# Designing an antibody Fv against Thermococcus chorismate mutase

Target, chorismate mutase from Thermococcus: MQDRVLKIKELRGEIDRIDEEIIKLLEKRLEVAREIGTLKAAAGLPIIDNEREREVLERAKKFRRIFEAIIAVSRDVQHL

Starting Fv, numbered sequentially along each chain: VH: QVQLQESGPGLVAPSQSLSITCTVSGFSLTKNPVNWVRQPPGKGLEWLGMILPRGSTVYNSALKSRLSISKDNSKSQVFLKMNSLHTDDTARYYCARAKDGVMDYWGQGTTLTVSS VL: DIVLTQSPASLSASVGETVTITCRASGNIDKVLAWYQQKQGKSPQLLVYYASKLADGVPSRFSGSGSGTQYSLKINSLQPEDFGSYYCQHYKRAPYTFGGGTKLEIK

Here is the predicted structure of the unmutated complex.
Amino acid sequence: MQDRVLKIKELRGEIDRIDEEIIKLLEKRLEVAREIGTLKAAAGLPIIDNEREREVLERAKKFRRIFEAIIAVSRDVQHL
Amino acid sequence: QVQLQESGPGLVAPSQSLSITCTVSGFSLTKNPVNWVRQPPGKGLEWLGMILPRGSTVYNSALKSRLSISKDNSKSQVFLKMNSLHTDDTARYYCARAKDGVMDYWGQGTTLTVSS
Amino acid sequence: DIVLTQSPASLSASVGETVTITCRASGNIDKVLAWYQQKQGKSPQLLVYYASKLADGVPSRFSGSGSGTQYSLKINSLQPEDFGSYYCQHYKRAPYTFGGGTKLEIK
Repeated sequence: MQDRVLKIKELRGEIDRIDEEIIKLLEKRLEVAREIGTLKAAAGLPIIDNEREREVLERAKKFRRIFEAIIAVSRDVQHL
Repeated sequence: QVQLQESGPGLVAPSQSLSITCTVSGFSLTKNPVNWVRQPPGKGLEWLGMILPRGSTVYNSALKSRLSISKDNSKSQVFLKMNSLHTDDTARYYCARAKDGVMDYWGQGTTLTVSS
Repeated sequence: DIVLTQSPASLSASVGETVTITCRASGNIDKVLAWYQQKQGKSPQLLVYYASKLADGVPSRFSGSGSGTQYSLKINSLQPEDFGSYYCQHYKRAPYTFGGGTKLEIK
């Protein structure tokens, strides 16, 4: 019983470290998305690209709903 | 502590080229864009362009044929080059860090005089 | 390019008065607008971003407002240190153009 509780605590610590890396990657993705949006605006291109978004969501597979949220947050930060 | 400092030639003849260096500290050029802005004596601010963290540039369309922005991330330096100078290019030149598009830290500026 | 028309070009006011400076955009900028203060001989300093958010360290007597194409900067209870020039700037999409400026002189 106590050994199982300690193991759960260890695994939760591992989840916390994984979540930290996910957050870092999300921030980096947002930096790249901002640069893309800036270049599109300067070129007179539409910032929202439905074909590109479809490709991203298809690659996400079981994580599709997570990537839908990621895209939505990216638009919010860019004031779209 | 974020700081930007411009250095340039001060006085240049018409038709020559300008090179101004912006030296930054307290942030990384790989994380924030840097903008260039100029102000002719007694006049308003004019946005010249910017360099993005990954090296792409965007210019004021009126000046893009004469203007080049580059950087050296390892030296924390951004460079503004302008060719074919006119007396109308006389101004104070600023570099500024951008965060989310807003210029939150500015250098003190350096004055360029273009005189024949 | 989005053009910002700032008014008035200059104004005089007394310490303690309230002033309003306006900035009109040639197209919708969705509150993606900043205000800068420039004291004579100094670099510009950020006052307001996203139309209404105060930059760190800016006194609460400054406030920004607006949406769409119409924006304002209000300075309540003017202080001697508030004189100088004020510029709006949009950052919706490059080029990030400035308004023509407003010179505020204290009577």

All structures and effects on binding described here were computed, so they are plausible estimates rather than measurements.

## Heavy-chain CDR-H2 and CDR-H3

The first mutant carried heavy-chain V58F in CDR-H2. The valine had no assignable contacts, because the starting design could not be placed reliably on the target. The mutant underperformed the start in silico. Its placement was also uncertain, so no contacts explained the result, and the start remained the incumbent.

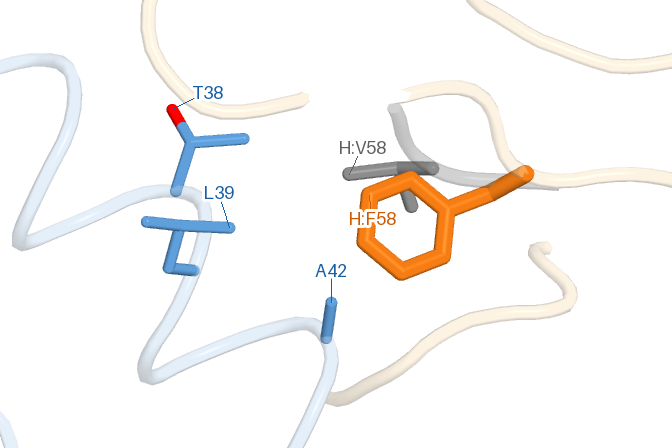
Heavy-chain V58F, with the old side chain in gray, the new one in orange and target T38, L39 and A42 in blue. The close-ups each come from a single predicted structure, whose polar contacts are dashed; the text goes by what most predictions agree on, which may be fewer bonds.

Heavy-chain G101L replaced a CDR-H3 glycine whose contacts were likewise unknown. The predicted effect was strongly positive, and this mutant became the incumbent. The Fv now took up a defined position, although L101 only grazed target T38. So slight a contact hardly explained the gain; leucine may have helped by restricting a loop that glycine left flexible.

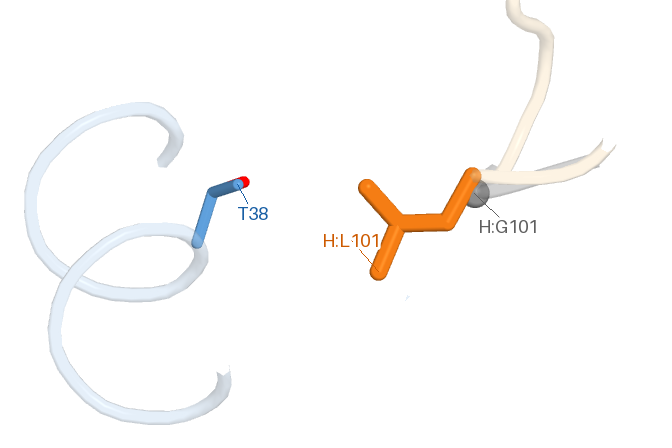
Heavy-chain G101L beside target T38, with the two designs superimposed.

## CDR-H2 around target E35

Heavy-chain S56T altered a serine that lay against target E35 and L39 and hydrogen-bonded to E35 through both backbone and side chain. The replacement was expected to hurt badly. The Fv no longer had a reliable placement. Threonine retains a hydroxyl, so its extra methyl group may have crowded the site or strained the loop.

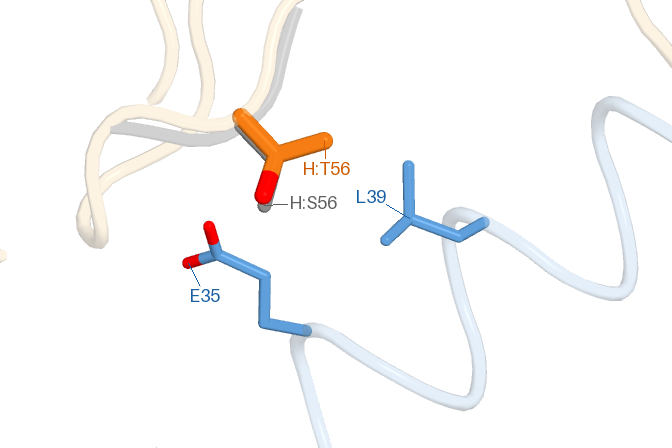
Heavy-chain S56T overlaid on the incumbent, near target E35 and L39.

Heavy-chain S56Y put an aromatic ring in place of the same serine beside target E35 and L39. This mutant underperformed the incumbent by a wide margin in silico, and its position on the target was unresolved. Tyrosine probably held its hydroxyl too far out to reproduce serine's short hydrogen bond.

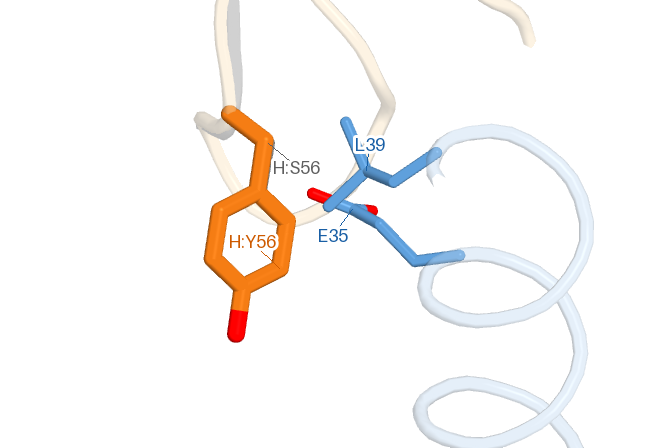
Heavy-chain S56Y overlaid on the incumbent, near target E35 and L39.

Heavy-chain R54L removed an arginine that touched target E31, V32 and E35, formed a salt bridge with E31 and made a backbone hydrogen bond to E35. It also sat close to the positive charge of target K28. The mutant outperformed the incumbent in silico and took its place. Leucine kept the backbone bond and the contacts with V32 and E35. Relief from charge repulsion, together with a good nonpolar fit at V32, apparently outweighed the lost salt bridge.

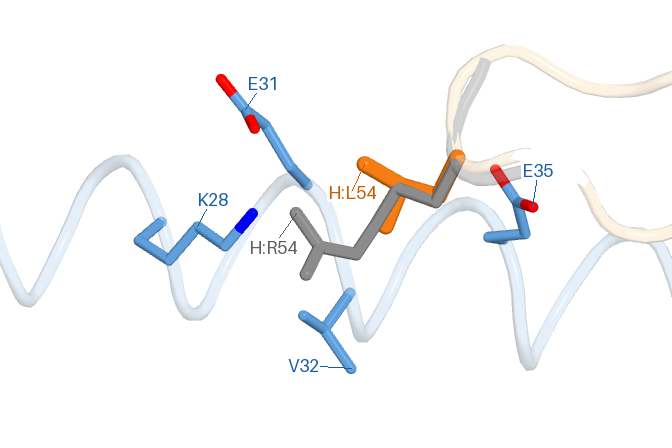
Heavy-chain R54L among target K28, E31, V32 and E35.

Next door, heavy-chain P53I replaced a proline that only brushed target E35. The predicted effect was negative. Isoleucine rested against target E31 and gained a backbone hydrogen bond to E35, but heavy-chain G55 lost its own bond to that glutamate. The loop may have shifted into a less favorable arrangement.

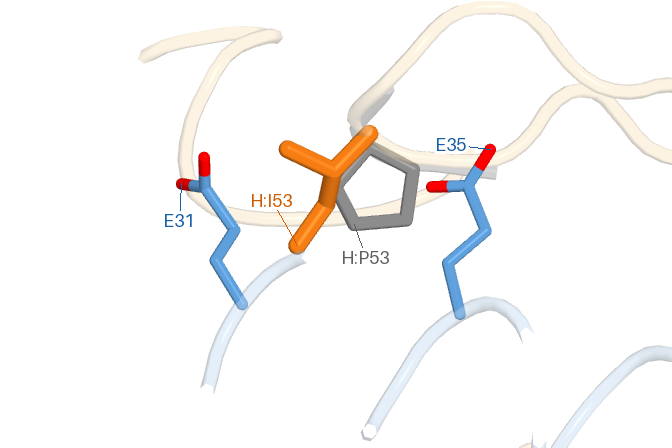
Heavy-chain P53I with target E31 and E35.

Heavy-chain S56M exchanged the serine, with its two hydrogen bonds to target E35 and its contact with L39, for a flexible nonpolar residue. In silico, the mutant underperformed severely. Methionine still touched both residues and kept the backbone bond, but the side-chain bond was gone. Together with threonine and tyrosine, it suggested that this position needed both a hydroxyl and very little bulk.

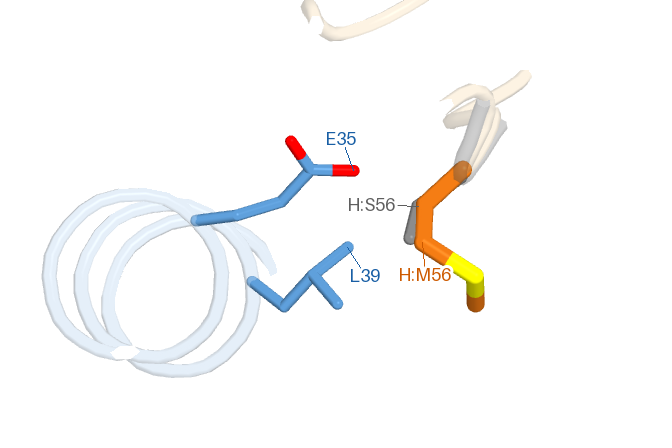
Heavy-chain S56M with target E35 and L39.

## Light-chain CDR-L1

Light-chain V32K introduced a charge at a valine that had no consistent contact with the target. The predicted effect was neutral, and the incumbent stayed. Lysine found no lasting partner on the target either, which probably explained the indifference.

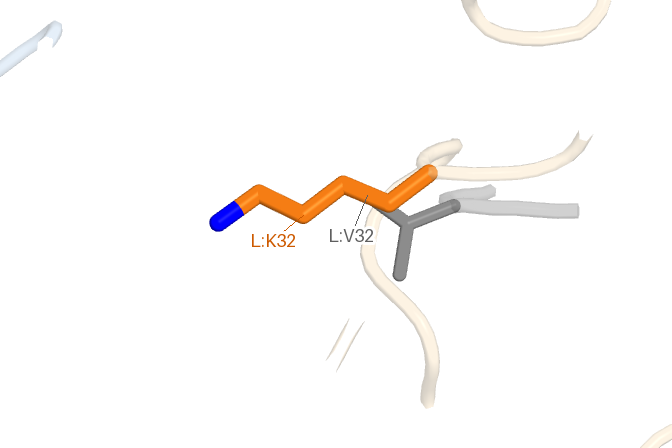
Light-chain V32K, with no target residue near enough to be drawn.

## CDR-H2 along the target helix

Heavy-chain L54I substituted an isomer for the leucine that touched target V32 and E35 and bonded to E35 through its backbone. The predicted effect was strongly negative. No dependable complex emerged. Isoleucine is similarly hydrophobic but branches closer to the backbone, so shape seemed to matter here.

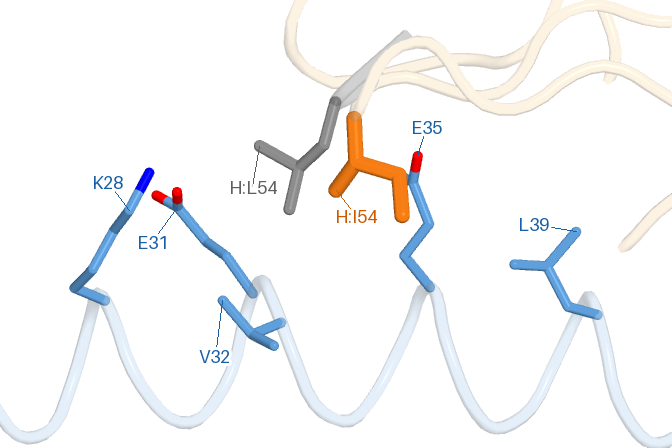
Heavy-chain L54I overlaid on the incumbent, near target K28, E31, V32, E35 and L39.

Heavy-chain L52F enlarged a leucine nestled against target E35, T38 and L39. This replacement was expected to hurt greatly. The Fv could not be positioned with confidence, perhaps because a rigid ring did not fit where leucine had met the helix.

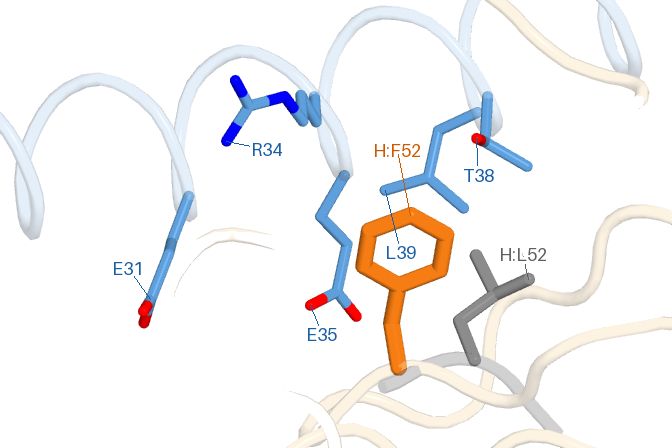
Heavy-chain L52F with target E31, R34, E35, T38 and L39.

Heavy-chain G55D added an acidic side chain to a glycine whose backbone hydrogen-bonded to target E35. The mutant ran about level with the incumbent in silico and was not kept. Aspartate preserved that bond and added no contacts, suggesting that this position contributed mainly through its backbone.

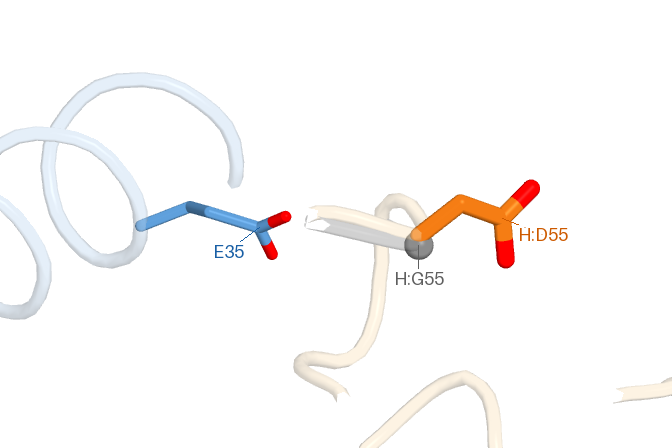
Heavy-chain G55D beside target E35.

## Light-chain CDR-L3

Light-chain R93I replaced an arginine that leaned on G44, in a loop of the target. It was expected neither to help nor to hurt appreciably, so arginine stayed. Isoleucine touched target A43 as well as G44. Neither the charge nor the extra contact appeared to matter much at this edge of the site.

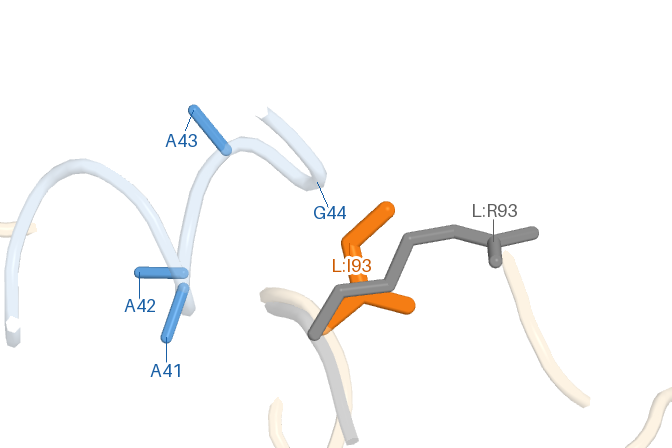
Light-chain R93I with target A41, A42, A43 and G44.

## The tip of CDR-H2

Heavy-chain L54Y placed a tyrosine where leucine lay against target V32 and E35. The mutant underperformed heavily in silico. Tyrosine retained leucine's contacts and added packing and a hydrogen bond with target E31, but light-chain R93 lost touch with target G44. Accommodating the ring may have tilted the Fv, at a cost greater than the local gain.

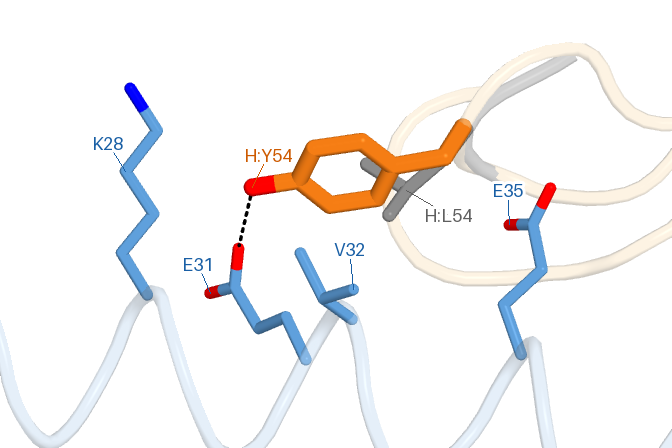
Heavy-chain L54Y among target K28, E31, V32 and E35.

Heavy-chain P53W put a large aromatic residue in place of the proline that skimmed target E35. The predicted effect was positive, making this mutant the incumbent. Tryptophan lay across target R34, E35 and T38 and made a backbone hydrogen bond to E35, although light-chain Y96 lost its contact with target A42. Isoleucine had also supplied the backbone NH that proline lacks, so that bond alone was not enough. Tryptophan's advantage more likely came from covering more of the helix while leaving the heavy-chain G55 bond intact.

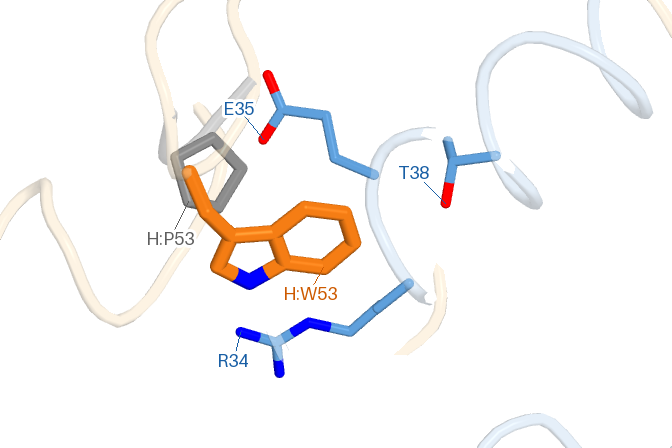
Heavy-chain P53W with target R34, E35 and T38.

Heavy-chain L54N swapped the leucine on target V32 and E35 for a polar residue of similar shape. The replacement was expected to hurt severely, and it left the Fv without a trustworthy placement. An amide was probably a poor partner for the nonpolar V32.

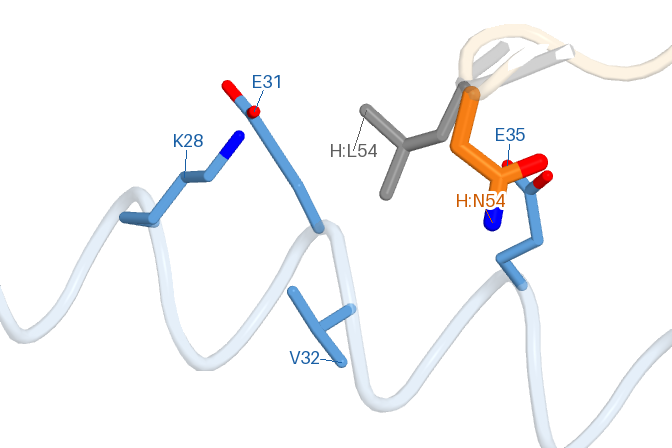
Heavy-chain L54N overlaid on the incumbent, near target K28, E31, V32 and E35.

## The whole interface

The best design combined heavy-chain G101L, R54L and P53W. It far outperformed the start in silico, although its predicted interface was only moderately confident.

Its sequence: VH: QVQLQESGPGLVAPSQSLSITCTVSGFSLTKNPVNWVRQPPGKGLEWLGMILWLGSTVYNSALKSRLSISKDNSKSQVFLKMNSLHTDDTARYYCARAKDLVMDYWGQGTTLTVSS VL: DIVLTQSPASLSASVGETVTITCRASGNIDKVLAWYQQKQGKSPQLLVYYASKLADGVPSRFSGSGSGTQYSLKINSLQPEDFGSYYCQHYKRAPYTFGGGTKLEIK

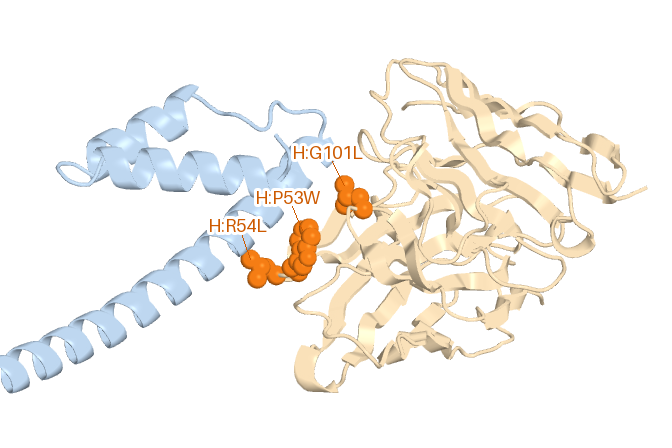
The final complex, with the target in pale blue, the Fv in pale orange and the side chains that differ from the start as orange spheres.

The predictions favored a CDR-H2 loop wrapped around target E35, with backbone hydrogen bonds from heavy-chain positions 53 to 56 and a side-chain bond from the small serine at 56. Around that polar center, they preferred heavy-chain leucine at 52 against target T38 and L39, tryptophan at 53 across R34 and T38, and leucine at 54 against V32. They also favored leucine over glycine at heavy-chain 101, despite little direct contact. At the end of the helix, heavy-chain V58 and light-chain A94 offered small nonpolar side chains to target A42, with A94 adding a backbone hydrogen bond, and light-chain R93 met target G44.

Heavy-chain 55 and light-chain 32 and 93 each tolerated the one replacement tried. On the heavy chain, the predictions argued against phenylalanine at 52 or 58, isoleucine at 53, and side chains larger than serine at 56. At heavy-chain 54, the positively charged, polar, aromatic and β-branched alternatives all fell short of leucine in silico.